Student: Which surface of the target, the acyl-coenzyme A thioesterase THEM4 from Vibrionales, does this nanobody cover?

Target: MLIQRPENHLSCVICGEKKSDNELGLTFNVEKEGVVSTTFTPTNVVQGYQGVMHGGMICSLLDSAMTNCLFSLGVHAMTADLNVRFIHPVPLDQPITILGEFIQQRRGIYQLSSSLTHLGVKLATATAKFVVPKS

Starting binder: EVQLVESGGGVVQPGGSLRLSCAASGFDDDPLTMYWYRQAAGIERELIARIFKDGSTDYVDSVKGRFTISRDNSENTMYLQMNSLRAEDTGLYYCAASFSPPSSYRLERYWGQGTLVTVSS

Predicted complex (target, then binder):
């Protein structure tokens, strides 16, 4: 199933349409209801320290997976907090998988988690709360 | 307790129309995705339409252009408008909904009991 993104998210640097080398153009796939993932091979465009991905880019990928999980459920919410654990350095030029998962909804607050893995090993994880903007 | 109750099934002639309803109750937070499934005799239950919380919809090819799913979030009710009905549309129609109950993690899917639609001369 193709995830439908809201109109004000079509230019996202992570999952928006790739118009140049500045956008990653990632497409998230729905693995099952409430779980989405994407796989890609990072290049030096997202490098931080030599040979490894920039920590800020890791945060952006983890947040994007959770955001796209919400899109797959028809929820248009904004990140209210984001907690990231960096476990191992993320290598460049190796395929990685970013997974986003719905955890819970309560009183307009959505809680999600995400992970970045390589060969089945978690390299970074996140949890976040999302809220629907008030009118 | 969470309940989904279908209504609106019945007997209709080919080419006719029927509107199914599914009322959802017994939850604190609104359902996320809502679904219609159909089960014909001797066949597995198949998804035919779904509607997401933002109102976007998805249909299988066999019902596109003939069936319309909609939802009324103020009443927690989903509808299936079925037009240009064919004999092949005969079956038991189930509604389903996904939501996150307060006492559990992850989405759970809940099912109604089904309403029978018969398309015959």
């Amino acid at each position: 199933m193709l995830i439908q993104r809201p109109e004000n998210h079509l230019s996202c640097v992570i999952c928006g349409e790739k118009k140049s080398d500045n956008e990653l153009g990632l497409t998230f796939n729905v693995e099952k209801e409430g779980v989405v993932s994407t796989t890609f091979t990072p290049t030096n465009v997202v490098q931080g320290y030599q040979g490894v991905m920039h920590g800020g880019m890791i945060c952006s990928l983890l947040d994007s997976a959770m955001t796209n999980c919400l899109f797959s459920l028809g929820v248009h919410a904004m990140t209210a907090d984001l907690n990231v654990r960096f476990i191992h350095p993320v290598p460049l030029d190796q395929p990685i998988t970013i997974l986003g998962e719905f955890i819970q909804q309560r009183r307009g607050i959505y809680q999600l988690s995400s992970s970045l893995t390589h060969l089945g090993v978690k390299l970074a994880t996140a949890t976040a709360k999302f809220v629907v903007p008030k009118s | 307790e969470v309940q989904l109750v279908e209504s609106g099934g019945g007997v209709v002639q080919p080419g006719g129309s029927l509107r199914l309803s599914c009322a959802a109750s017994g939850f604190d937070d609104d359902p996320l995705t809502m679904y219609w499934y159909r089960q014909a005799a001797g066949i597995e239950r198949e998804l035919i339409a779904r509607i997401f919380k933002d109102g976007s919809t998805d249909y299988v090819d066999s019902v596109k252009g003939r069936f319309t799913i909609s939802r009324d979030n103020s009443e927690n009710t989903m509808y299936l408008q079925m037009n240009s009905l064919r004999a092949e549309d005969t079956g038991l129609y189930y509604c389903a909904a996904s939501f996150s109950p307060p006492s559990s993690y992850r989405l759970e899917r809940y099912w109604g009991q089904g309403t029978l639609v018969t398309v015959s001369s």

Tutor: It covers helix residue L73, the following loop through H76, a strand including F102 to Q105, and E33 on another loop. The patch mixes hydrophobic side chains, accessible backbone and a negative charge. Both chains are numbered sequentially, without an antibody scheme. All structures and outcomes here are computed predictions, not measurements.

Student: Should the binder mutant T33F, F52Y, K53G be considered a gain in binding?

Tutor: No, it is predicted to lose a great deal. In the starting design, F52 in CDR2 rests against target L73, while T33 in CDR1 and K53 in CDR2 only graze the target. The mutant has no reliable pose, so the loss can't be traced to one mutation. The starting design remains the current lead.

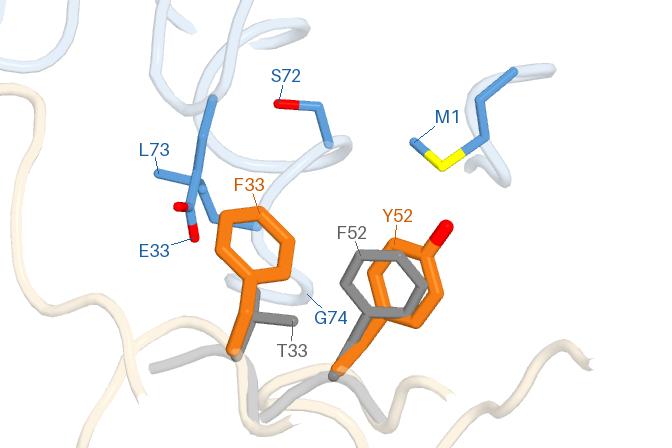
F52Y and T33F are overlaid on the earlier pose, with old side chains gray, new ones orange, and target residues including E33 and L73 blue. Dashes in these pictures mark polar contacts in a single prediction; only those that persist from model to model count as bonds in the text.

Student: A colleague and I are debating K53N alone. How does it compare with the current lead?

Tutor: It is predicted to bind more poorly. The lysine lightly brushes target L73 to V75, Q105 and Y110, and with asparagine the binder's placement becomes uncertain. Such faint contacts don't explain the loss.

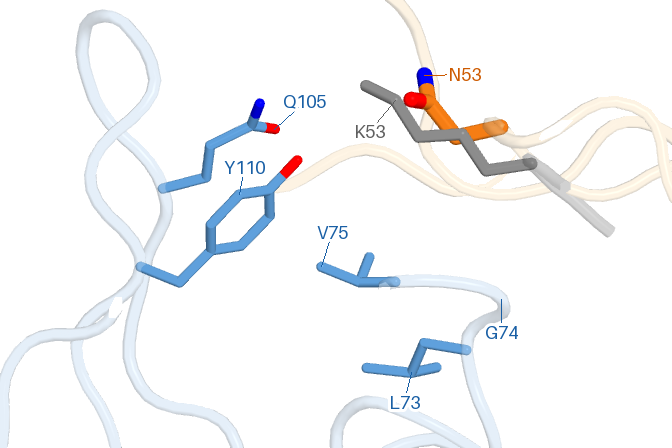
K53N is shown with target L73, G74, V75, Q105 and Y110.

Student: What is the verdict on R50F: tighter, looser or the same?

Tutor: Far looser, by prediction. This CDR2 arginine only just reaches target M1, and the mutant finds no convincing position. Trading a flexible, charged side chain for a rigid ring may disturb the binder's own surface.

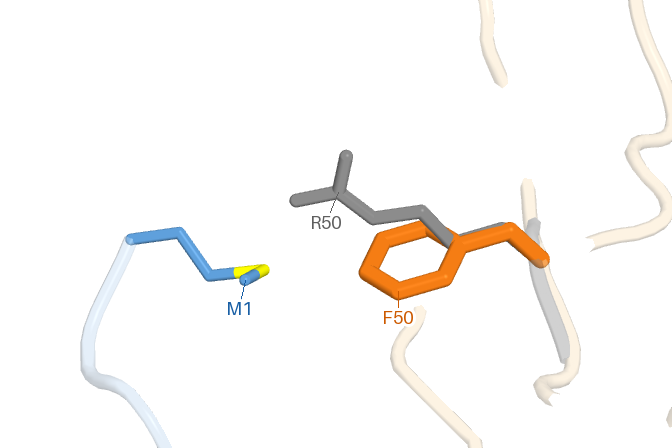
R50F is overlaid on the earlier pose beside target M1.

Student: What does D29S do to binding?

Tutor: It severely impairs predicted binding. D29 in CDR1 lies against target Q105 and hydrogen-bonds to the backbone of target R107. Serine is shorter and uncharged, so it may miss that bond, though there is no dependable mutant pose to check.

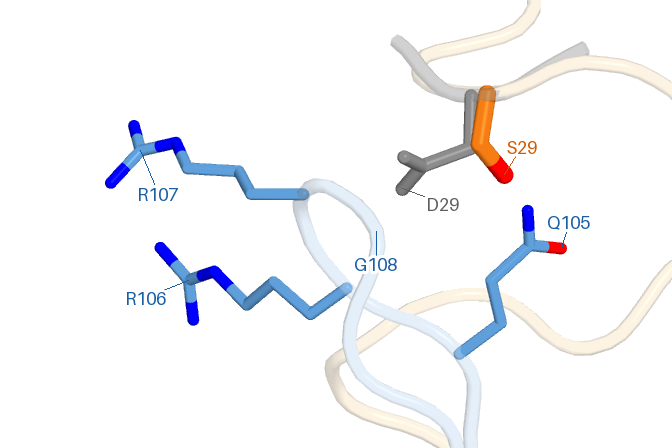
D29S is placed on the earlier pose near target Q105 to G108.

Student: How would you classify L32Q with R50A: enhancing, neutral or detrimental?

Tutor: Strongly detrimental to computed affinity. L32 in CDR1 makes a hydrophobic contact with target F102, for which polar glutamine is probably a poor partner. But the arginine near target M1 goes too, and with the pose unresolved, either mutation could be responsible.

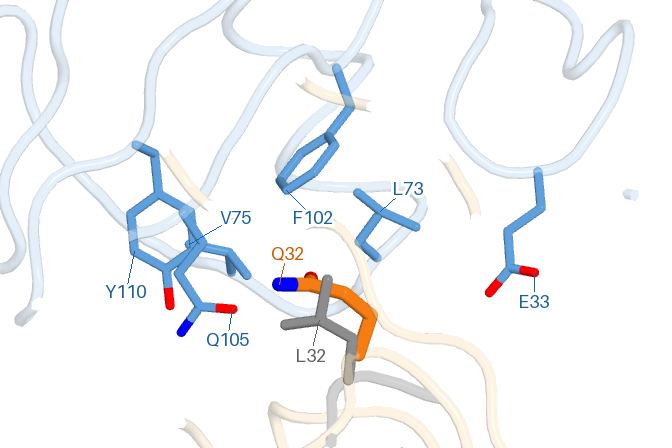
L32Q is overlaid on the earlier pose near target L73, F102 and Y110.

Student: Does L32H alone count as a gain in binding?

Tutor: No, the model gives a large loss. Leucine's contact with target F102 gives way to no settled arrangement. This isolates position 32, and suggests that a flat, more polar ring suits the hydrophobic patch less well than leucine.

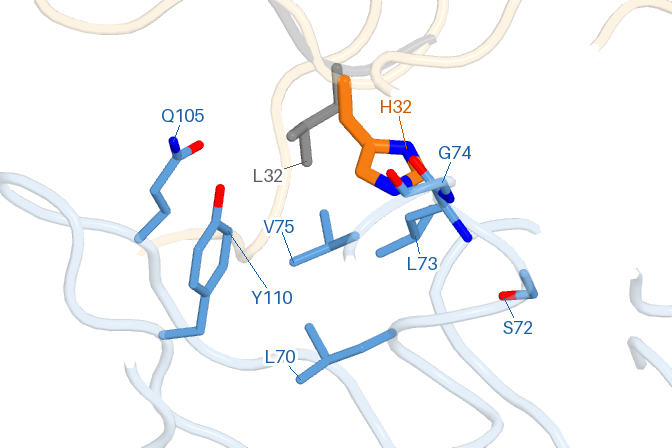
L32H is set on the earlier pose among target L73, V75, Q105 and Y110.

Student: My colleague also asks about K53A with P101D. What is your opinion?

Tutor: It is predicted to bind more strongly, and becomes the current lead. Where lysine only skimmed the surface, A53 sits against target G74 and forms a backbone-to-backbone hydrogen bond with target L73. A small side chain may let the main chains approach. Position 101 in CDR3 has no stable target contact before or after, but replacing proline could alter the loop, so neither mutation gets sole credit.

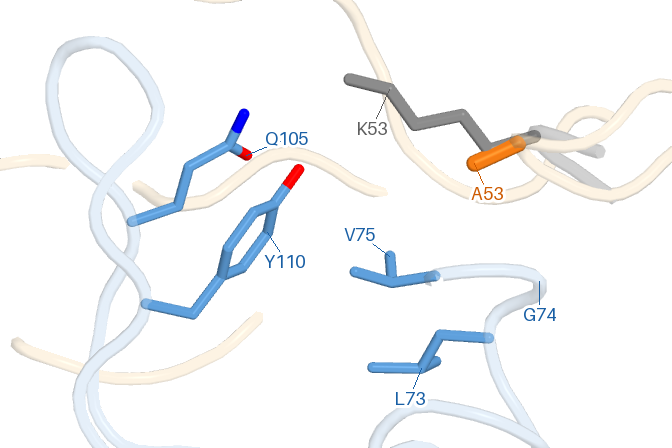
K53A is shown with target L73, G74, V75, Q105 and Y110.

Student: Is D30S, A53V, L107F tighter, looser or the same?

Tutor: Much looser, as modelled. In the current lead, D30 in CDR1 grazes target Q105, A53 lies close to the target backbone, and L107 in CDR3 nestles among target E33, L73 and F102. Extra bulk at 53 or 107 might crowd the interface, but no trustworthy pose emerges to show it.

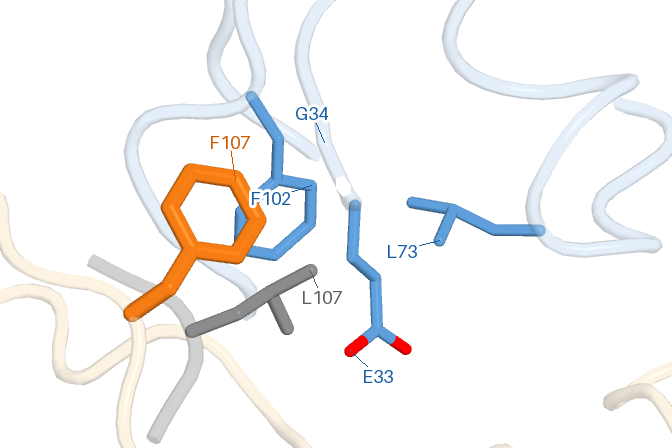
L107F is overlaid on the earlier pose near target E33, L73 and F102.

Student: Explain what L107N does by itself.

Tutor: It sharply weakens predicted binding. Leucine spans target L73 and F102, whereas the asparagine mutant can't be placed reliably. The two side chains are similar in size, so the likely problem is a polar amide between hydrophobic neighbours.

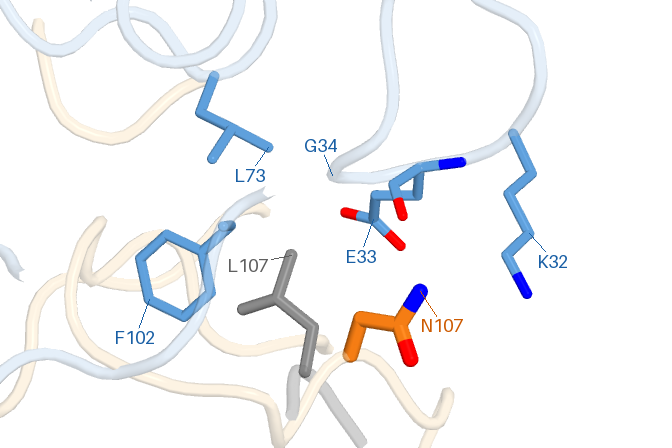
L107N is placed on the earlier pose beside target E33, L73 and F102.

Student: Is the binder's R106G enhancing, neutral or detrimental?

Tutor: Enhancing, in the prediction, so it joins the current lead. This CDR3 arginine has a salt bridge to target E101 and a main-chain hydrogen bond with target I103. Glycine keeps only the hydrogen bond, which needs no side chain. The salt bridge appears dispensable, though the contacts don't explain the gain.

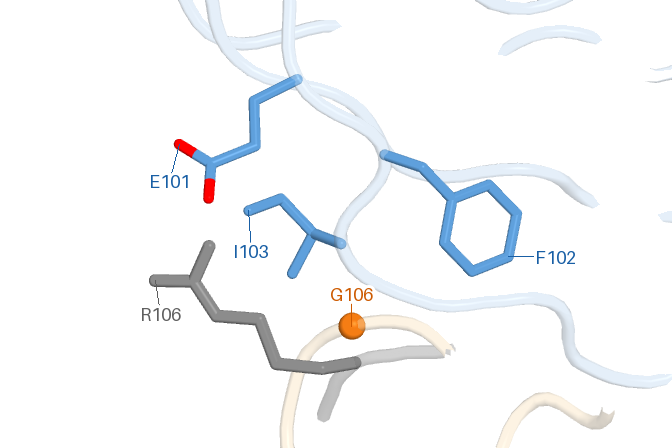
R106G is shown beside target E101, F102 and I103.

Student: Should L32V, T33V, G106Y be considered a gain?

Tutor: No, computed binding falls steeply. In the current lead, L32 meets target F102, T33 brushes target E33 and L73, and G106 bonds to target I103. The mutant lacks a credible pose. Valine may be too short at 32, but the three effects can't be separated.

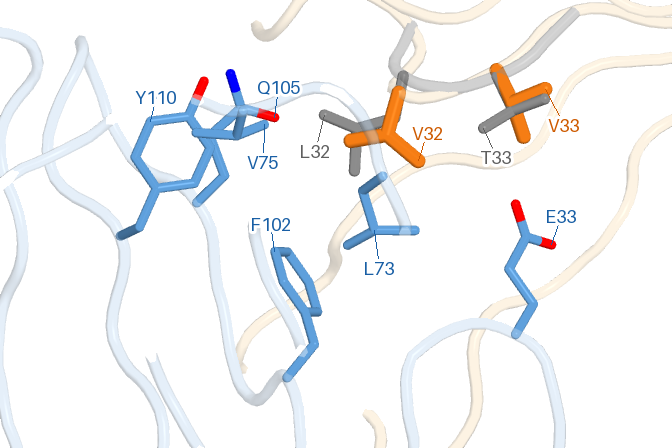
L32V and T33V are overlaid on the earlier pose near target E33, L73 and F102.

Student: What should I tell my colleague about F52L with Y105R?

Tutor: That it is expected to bind far more poorly than the current lead. Binder F52 leans on target L73, and Y105 in CDR3 lies along target I103 and Q104. With both rings gone, the placement is uncertain. Lost packing or the added charge could be to blame.

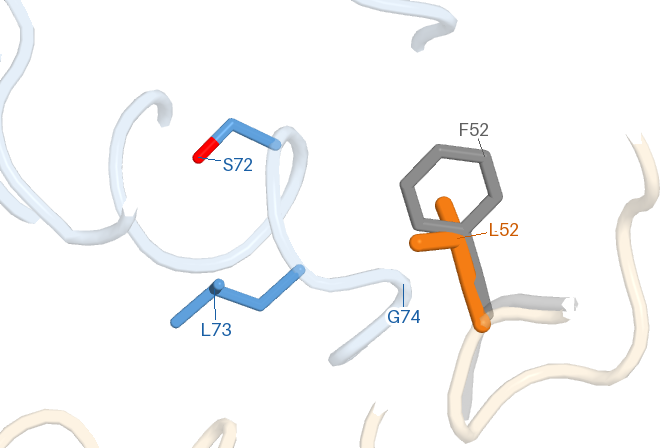
F52L is set on the earlier pose beside target S72, L73 and G74.

Student: What is your verdict on L32V with R109N?

Tutor: Far looser, by prediction. R109 in CDR3 forms a salt bridge with target E33, which neutral asparagine cannot do, and valine shortens the side chain facing target F102. No clear pose remains. Both mutants containing L32V fare badly, but neither tests it alone.

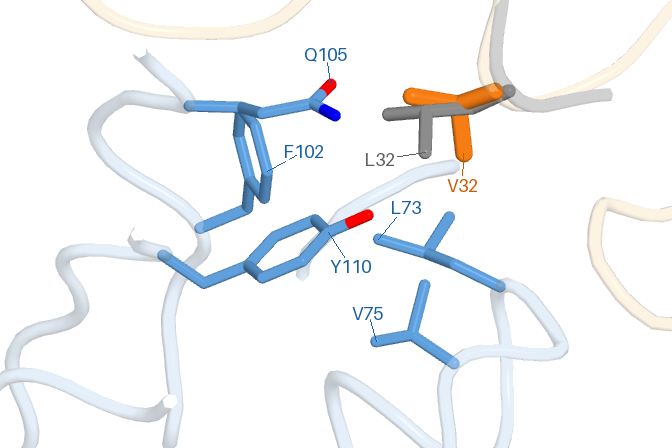
L32V is shown with target L73, V75, F102, Q105 and Y110.

Student: What do Y35H and G106Y together do to binding?

Tutor: They greatly impair it in the model. Y35 in CDR1 hydrogen-bonds to target E33, which the shorter histidine hardly reaches. Y106 rests against target E101 and I103, but glycine's backbone bond is gone. Elsewhere, binder F52 gains contact with target M1, and binder S100 loses its packing against target Q105. The new contacts seem not to make up for the lost hydrogen bonds.

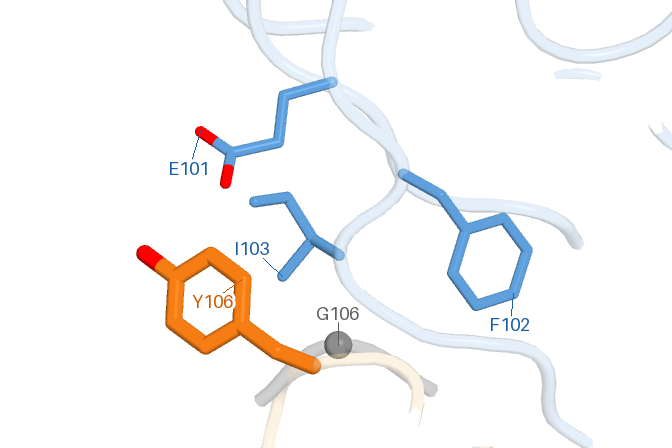
G106Y is shown beside target E101, F102 and I103.

Student: How would you classify T33V, M34S, F52L?

Tutor: As enhancing predicted affinity, and all three are carried forward. V33 now packs against target L73, which threonine only brushed, plausibly because a methyl replaces the hydroxyl. L52 keeps the contact with target L73 and adds G74. Position 34 in CDR1 has no lasting target contact either way. No single mutation can be credited, but T33V and F52L both appear in earlier losing mutants, so a poor combination needn't rule out its members.

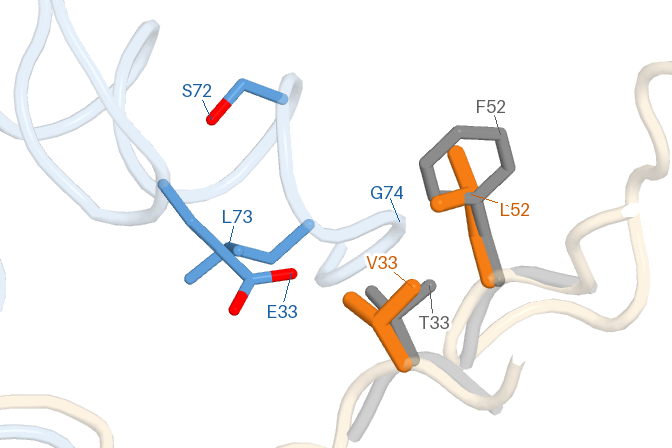
F52L and T33V are shown with target E33, S72, L73 and G74.

Student: Which design is best overall?

Tutor: That one, carrying T33V, M34S, F52L, K53A, P101D and R106G. It is predicted to bind far better than the start, with moderate confidence in the modelled interface.

Final binder: EVQLVESGGGVVQPGGSLRLSCAASGFDDDPLVSYWYRQAAGIERELIARILADGSTDYVDSVKGRFTISRDNSENTMYLQMNSLRAEDTGLYYCAASFSDPSSYGLERYWGQGTLVTVSS

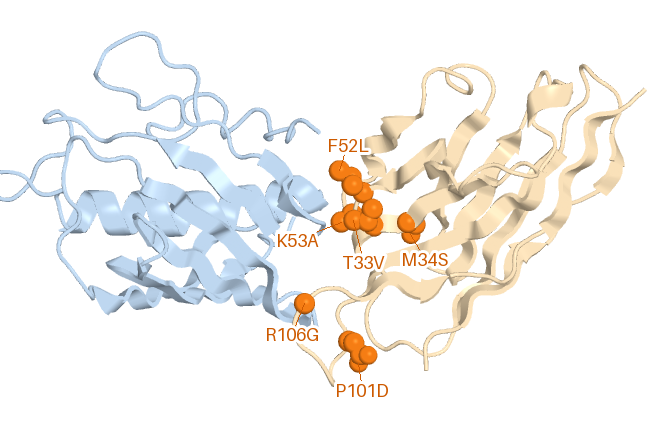
The final complex shows the target in pale blue and the binder in pale orange, with changed side chains as orange spheres.

Student: So what does this target want from a binder?

Tutor: The predictions favor aliphatic side chains over target L73 and F102, supplied by binder L32, V33, L52 and L107. Target E33 is met by hydrogen bonds from binder Y35 and S98 and a salt bridge from R109.

They also favor bonds to the target's backbone. Binder A53 and D54 pair with target L73 and G74, while binder G106, S100 and D29 reach target I103, Q105 and R107, respectively. Alanine at 53 and glycine at 106 fare best among those tried, perhaps by leaving the main chains room.

On the binder, the predictions argue against polar replacements at 32 and 107, serine at 29, phenylalanine at 50 and asparagine at 53. Replacing Y35, Y105 or R109, or putting tyrosine at 106, also looks risky, although that evidence comes only from combined mutations.